Nanobody design against a bacterial DUF4258 domain-containing protein

Target, the DUF4258 domain-containing protein: MKWAVIFHPHAQMRMRERGAEEDEVRATIEQGEQFPATYGRTGFRRNFSFGRHRRGSFYETKQVEAYAEPQGEDWLVVTVVTRFF

Starting binder, a 122-residue nanobody: QVQLQESGGGLVQAGGSLRLSCAASGNISNYIFMGWYRQAPGKEREFVASITRSGGTEYADSVKGRFTISRDNAKNTVYLQMNSLKPEDTAVYYCAVYMRIGSRRGEAKQYWGQGTQVTVSS

The two are predicted to dock like this:
Amino acid sequence: MKWAVIFHPHAQMRMRERGAEEDEVRATIEQGEQFPATYGRTGFRRNFSFGRHRRGSFYETKQVEAYAEPQGEDWLVVTVVTRFF
Amino acid sequence: QVQLQESGGGLVQAGGSLRLSCAASGNISNYIFMGWYRQAPGKEREFVASITRSGGTEYADSVKGRFTISRDNAKNTVYLQMNSLKPEDTAVYYCAVYMRIGSRRGEAKQYWGQGTQVTVSS
């Protein structure tokens, strides 16, 4: 059984600001590259095809990084970073 | 049942400091994080700071470097040290705990204290 994903309200605010969708963050955690992060957190990273304009510039790729802590059988997403290129 | 009691609010001049406390009573063994939110007149309630069970902290950009969240697990109490206060920090500050709703699968609810007023005069 895969772990559920819970979003910290701060992470939801970051997602809105940075253009990350919940489905993208869930996919990043479920299917992305896992790496260790600070404060006992785990990082997850995944690239997505984008092929669109954002804030006036065209980008082929959106990278989503999610930083999460284990909370029992759930991932608590505490922040999200996006990169466009 | 979780009950949250804030204290430490008050009136302070710009550049000053305050320390808020929040004591939690009841069963909080399943909390995910505890933290602070604030609401200024005419604005939506906004996130300020949180601390998770593992000790990880998060801060709103507007308070980073000025506010510090900490906790005393023996007393089930979280603290918000607020330094270099600005008039923009004027708000009712609410303690919150984010807890699972009896389920293991991604269901959680935020519980709120009654709030404590912080007023920063220029």

The target site is largely a strand surface, with nonpolar I6, L76 and V78 alongside polar R41, E69, Q71 and D74. It also takes in target loop residues H8 and Y39 and helical P9, H10 and R14. Numbering is sequential along each chain and follows no antibody scheme. Below, residues belong to the binder unless assigned to the target.

Every structure and binding effect here is computed, not measured. Each design is made from the parent, meaning the best design so far.

1. T57->W replaces a CDR2 threonine whose backbone hydrogen-bonds to target R41. Predicted binding after the replacement remains comparable, and the parent stays. The tryptophan only grazes target R41 and the hydrogen bond is gone, so the larger side chain seems to bring no net gain.

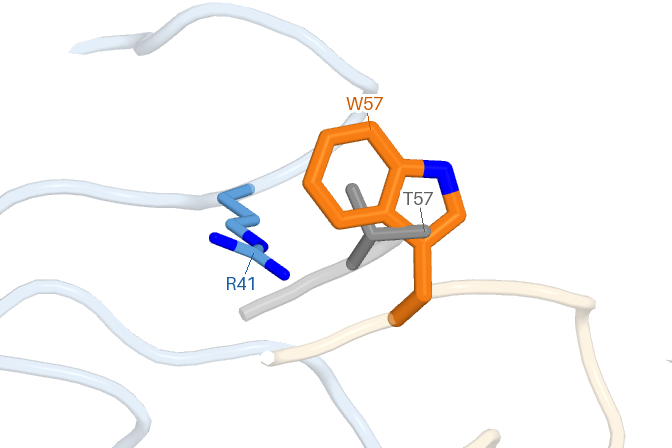
T57->W beside target R41, with the old side chain gray, the new one orange and target residues blue. In every panel, a dashed line is a polar contact in that particular model; the description keeps to bonds found in a majority of the models.

2. S50->Q + S54->L + E58->W + R100->I changes four polar residues. In CDR2, S50 and S54 hydrogen-bond to target H8 and E69 respectively, while E58 forms a salt bridge with target R41 and rests against target V78. In CDR3, R100 pairs with target D74 and bonds to the backbone of target Q71. The combination is likely a major setback and is dropped. No reliable binding pose emerges. Removing so many polar partners may be responsible, but no single replacement can be blamed.

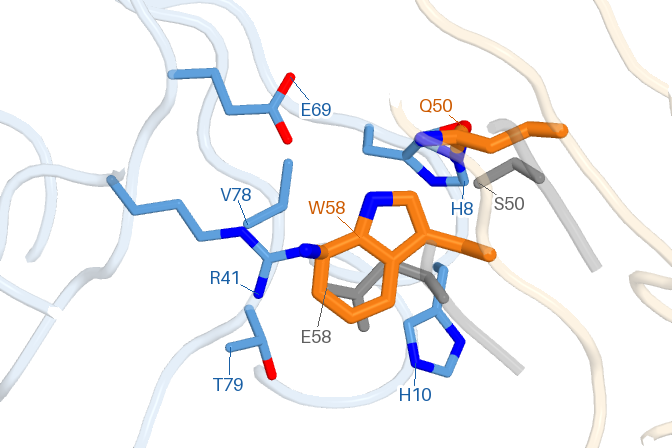
E58->W and S50->Q with target H8, H10, R41, E69 and V78.

3. S54->G removes the hydroxyl that bonds to target E69. For this variant, binding probably persists unchanged, so S54 stays. Glycine makes only marginal contact with target E69, which suggests that the hydrogen bond is worth little, as is common when water can substitute for a partner.

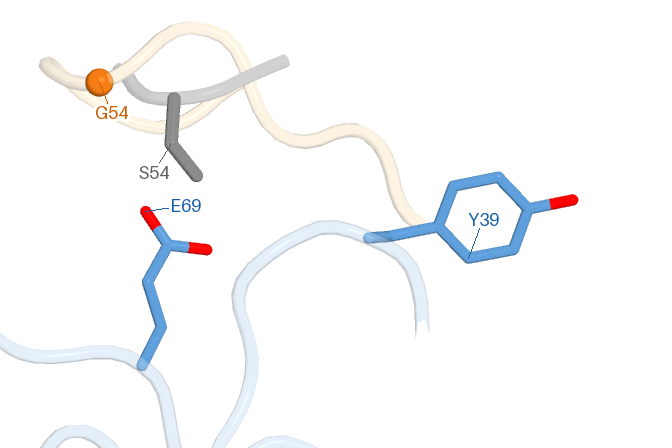
S54->G near target Y39 and E69.

4. S50->L puts a branched hydrocarbon in place of the serine bonded to target H8. Of parent and variant, the better predicted binder is the parent. The variant cannot be placed on the target with confidence. Leucine has no side-chain group for the hydrogen bond and may also crowd the histidine.

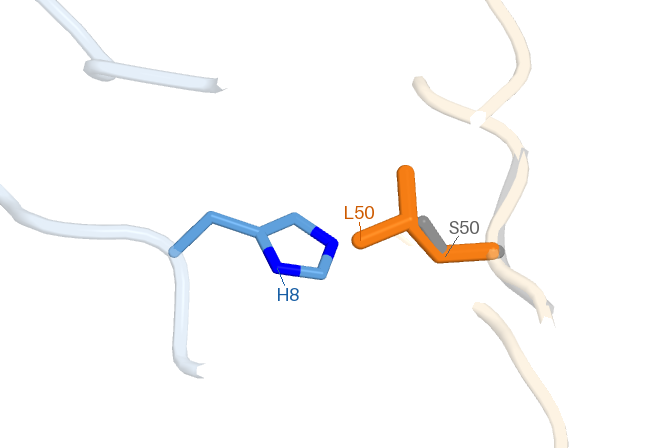
S50->L, laid onto the parent's pose, beside target H8.

5. G56->I adds a side chain to a CDR2 glycine that lightly brushes target R41 and E69. The computed verdict is that it destabilizes binding, and G56 stays. There is no dependable pose to inspect. Isoleucine might lack room, or disfavor a backbone conformation that glycine allows.

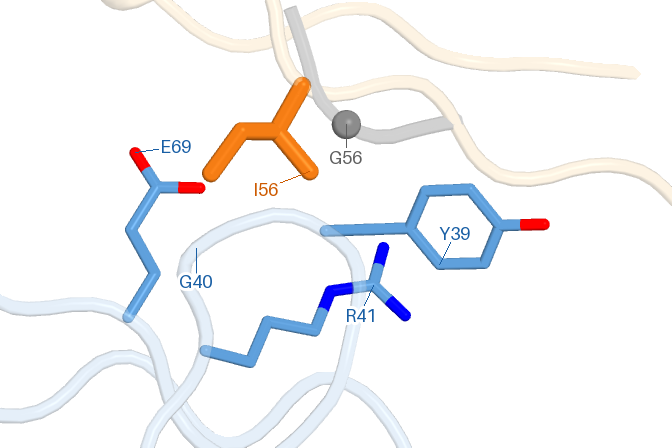
G56->I among target Y39, G40, R41 and E69.

6. G106->D introduces a carboxylate at a CDR3 glycine in faint contact with target A4, I6 and D74. It appears to impair predicted binding and is discarded. The pose is uncertain, but a negative charge plausibly sits poorly between nonpolar side chains and another aspartate.

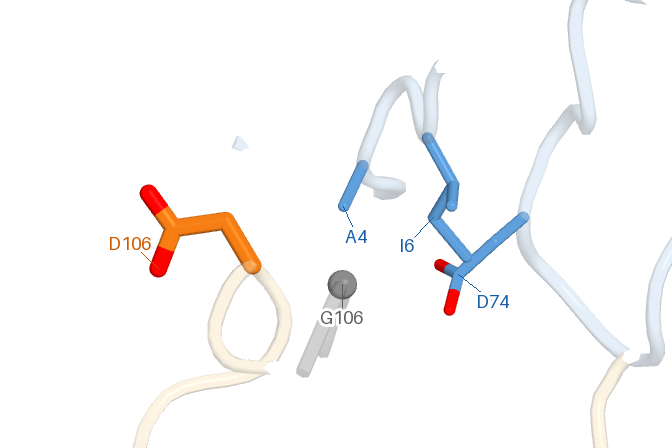
G106->D near target A4, I6 and D74.

7. E58->L exchanges the glutamate that pairs with target R41 and touches target V78 for a nonpolar residue. Predicted binding after this replacement improves, and the variant becomes the parent. L58 lies against target H8, and Y98 gains contact with target P9 and a hydrogen bond to the backbone of target F7. The salt bridge at 58 disappears, as does one between D61 and target R14. Closer packing around target H8 and P9 seems to outweigh both, perhaps because charged groups must shed water to pair.

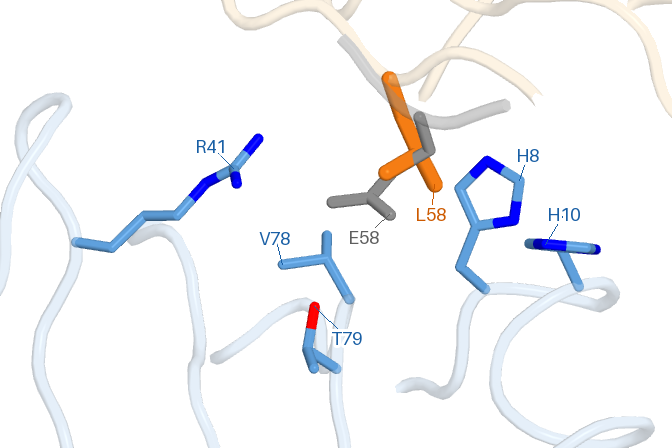
E58->L with target H8, H10, R41 and V78.

8. Y98->F removes the hydroxyl from a CDR3 tyrosine that contacts target I6 and P9 and bonds to the backbone of target F7. This is likely an improvement, and F98 is carried forward. The ring keeps both nonpolar contacts without the hydrogen bond. Burying the hydroxyl may cost more than its bond repays.

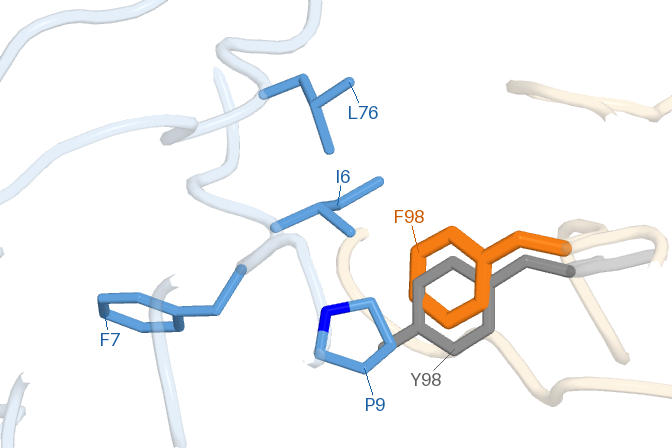
Y98->F with target I6, F7, P9 and L76.

9. T52->N + R53->T + S54->Y + L58->M reworks CDR2. T52 and S54 both hydrogen-bond to target E69, R53 skims target Q71, and L58 leans on target H8. For this variant, binding probably deteriorates sharply, and the parent stands. No trustworthy pose is found. Disturbing both partners of target E69 is one possible cause, though the four effects cannot be separated.

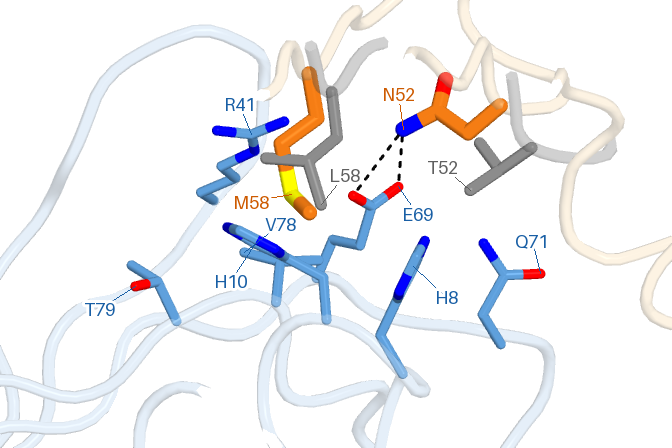
L58->M and T52->N with target H8, H10, R41, E69 and Q71.

10. T57->W returns, now alongside L58 and F98, with the threonine's backbone still bonded to target R41. Neither parent nor variant is the better predicted binder, so T57 stays. This time the tryptophan keeps the backbone bond and rests on target Y39. The added aromatic contact apparently contributes too little to matter by itself.

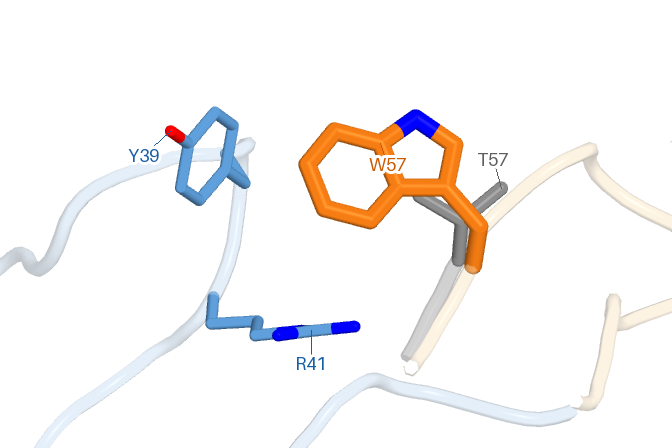
T57->W beside target Y39 and R41.

11. S54->T + T57->S + F98->L + A108->G alters two loops. S54 bonds to target E69 and the T57 backbone to target R41, while F98 covers target I6 and P9 and A108 just reaches target I6. The computed verdict is strongly destabilizing for binding, and the set is dropped. T54 and T52 bond to target Q71, but I32 loses its contact there and R100 its backbone bond. S57 and L98 retain only glancing contacts, and G108 has no steady one. Losing the aromatic ring is a plausible cause, although it is not tested alone.

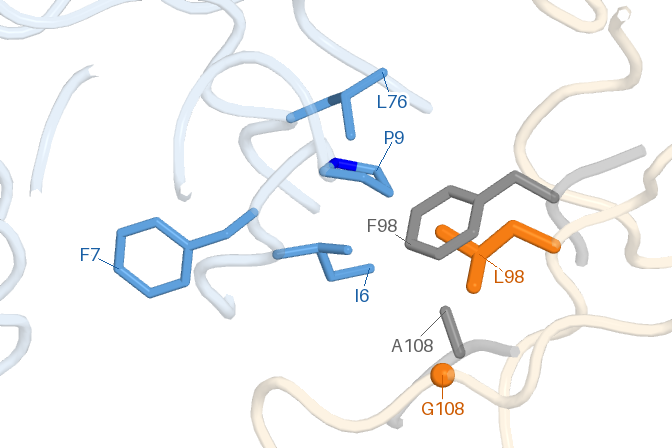
F98->L and A108->G with target I6, F7, P9 and L76.

12. L58->E restores the original glutamate in place of the leucine against target H8. It appears to impair predicted binding severely, so L58 stays. Both salt bridges return, E58 with target R41 and D61 with target R14. Together with design 7, this supports the inference that nonpolar packing serves this position better than charge pairing.

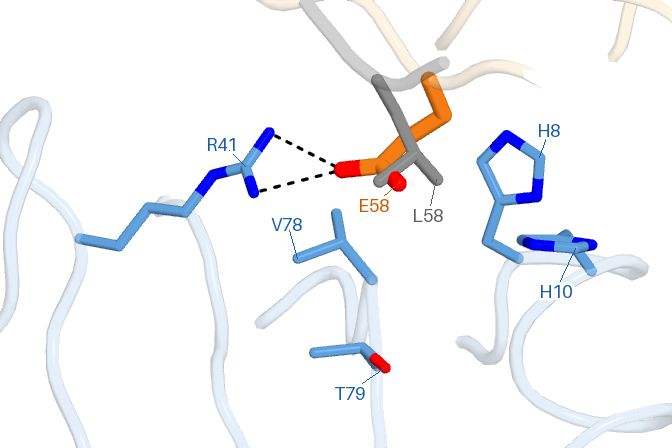
L58->E with target H8, H10, R41 and V78.

13. R100->Q shortens and neutralizes the residue that pairs with target D74 and bonds to the backbone of target Q71. Predicted binding after the replacement deteriorates, and R100 is retained. Glutamine makes neither interaction and scarcely reaches target D74, although L58 gains contact with target H10. Arginine's charge, reach or both seem useful here, so each salt bridge has to be judged in its own setting.

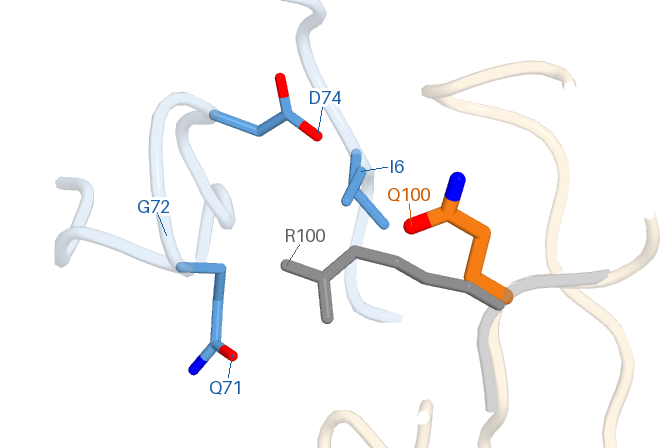
R100->Q near target I6, Q71, G72 and D74.

14. S54->G + T57->W + G102->E + S103->G combines CDR2 and CDR3 changes. S54 bonds to target E69 and the T57 backbone to target R41, while G102 and S103 have no persistent target contact. The combination is likely an improvement, and all four pass into the new parent. W57 lies on target Y39 and keeps the backbone bond, while the other three make no lasting contact. Since S54->G and T57->W are each neutral alone, the contacts do not explain the gain. Altered loop conformation is one possibility.

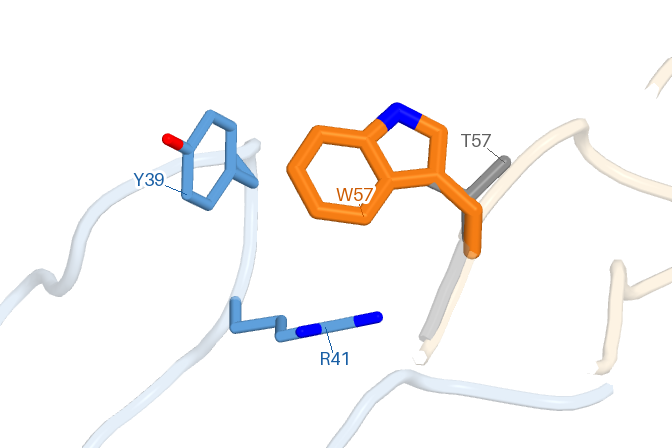
T57->W, one of this design's replacements, with target Y39 and R41.

15. Q110->N shortens a CDR3 amide that only brushes target P9. For this variant, binding probably improves, and it becomes the parent. Asparagine touches target P9 just as lightly, so the contacts offer no explanation.

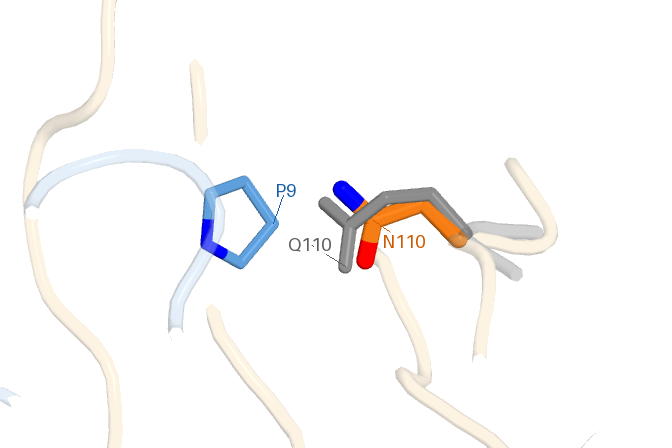
Q110->N beside target P9.

16. S50->N puts a larger polar group in place of the serine bonded to target H8. Of the two, the parent is by far the better predicted binder, and it is kept. Asparagine still bonds to target H8, but T52 loses its packing against target E69. Since leucine also fares poorly at 50, small size may matter beyond the ability to hydrogen-bond.

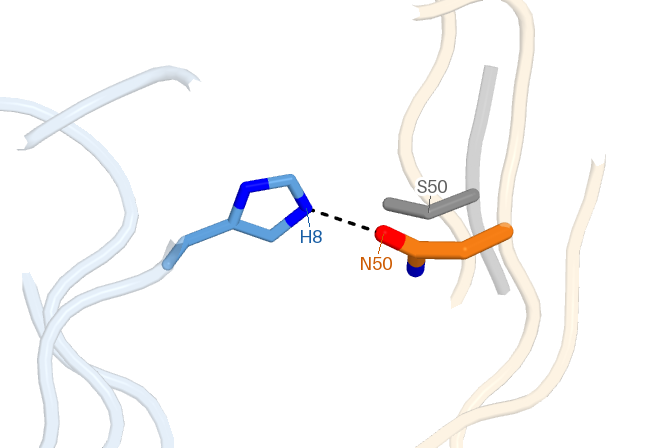
S50->N beside target H8.

17. I32->V + F33->A + S50->Y + G106->D spans all three CDRs. In CDR1, I32 nestles against target I6, Q71 and L76, and F33 against target H8 and P9. S50 bonds to target H8, and G106 skirts target A4, V5 and I6. The computed verdict is strongly destabilizing for binding, and the parent stays. V32 loses target I6 but gains a backbone bond to target Q71, A33 has no stable contact, and D106 stays peripheral. Y50 and F98 now press on target H8, while L58 leaves it for target V78. The missing F33 ring and the bulk at 50 may both contribute.

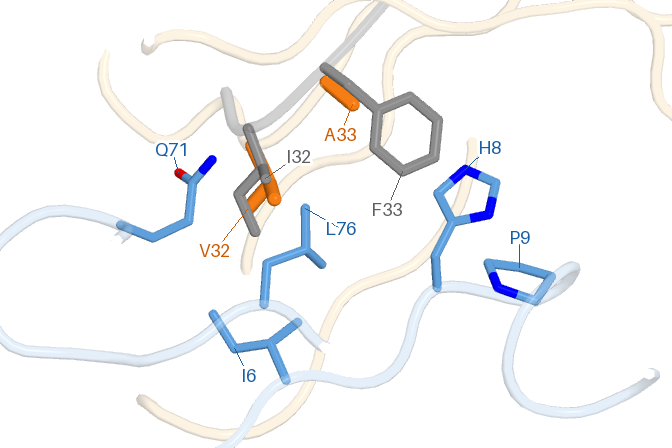
I32->V and F33->A with target I6, H8, P9, Q71 and L76.

18. I32->G + T52->G + L58->G + R105->G strips four side chains. I32 contacts target I6, Q71 and L76; T52 bonds to target E69 and touches target Q71; L58 meets target H8 and H10; and R105 bonds to the backbone of target K2 and lies against target A4. The set appears to impair predicted binding greatly and is discarded. No convincing pose remains, probably reflecting lost packing and more flexible loops, with each position's share unknown.

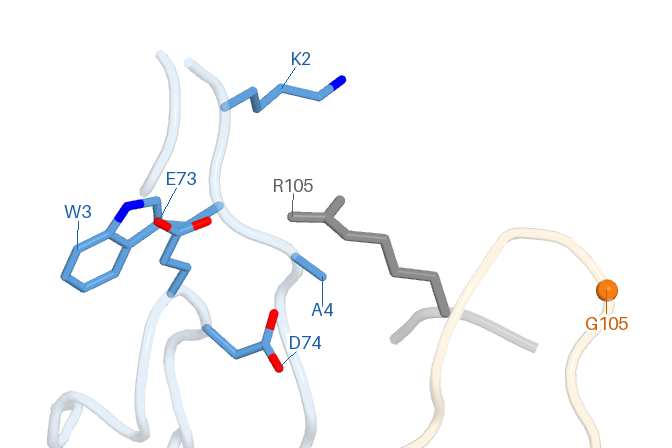
R105->G, laid onto the parent's pose, near target K2, W3, A4, E73 and D74.

The best design overall is design 15, which carries S54->G + T57->W + E58->L + Y98->F + G102->E + S103->G + Q110->N. It is predicted to bind far better than the starting nanobody, with a confidently modelled interface.

Final sequence: QVQLQESGGGLVQAGGSLRLSCAASGNISNYIFMGWYRQAPGKEREFVASITRGGGWLYADSVKGRFTISRDNAKNTVYLQMNSLKPEDTAVYYCAVFMRIEGRRGEAKNYWGQGTQVTVSS

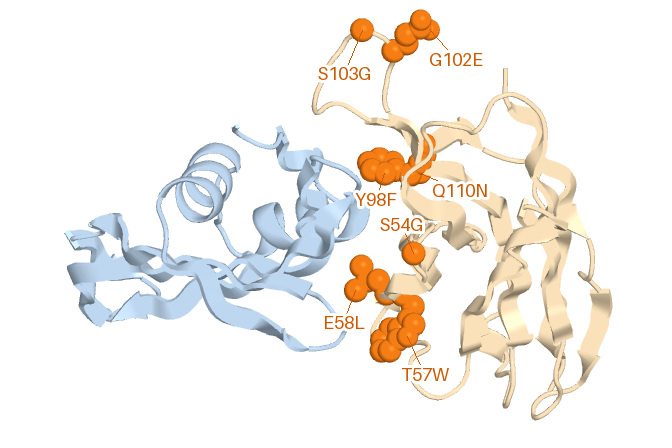
The final complex, with the target pale blue, the binder pale orange and side chains that differ from the start as orange spheres.

The predictions favor a binder that covers target I6, H8, P9, H10 and L76 with nonpolar side chains, supplied here by I32, F33, framework F47, L58 and F98. The clearest evidence is for leucine over glutamate at 58 and phenylalanine over tyrosine at 98, even though each gives up a polar interaction.

Around that patch, they favor a small serine at 50 for target H8 and arginine at 100 for target Q71 and D74. The modelled interface also uses T52 against target E69, W57 against target Y39 and R41, and R105 against target K2 and A4, though none has a separately established benefit. Asparagine at 110 is favored for reasons that remain unclear.

The predictions argue against enlarging S50, putting isoleucine at 56 or aspartate at 106, returning glutamate to 58, or swapping R100 for glutamine. Removing the rings at 33 and 98 also looks risky, although that evidence comes only from combined replacements.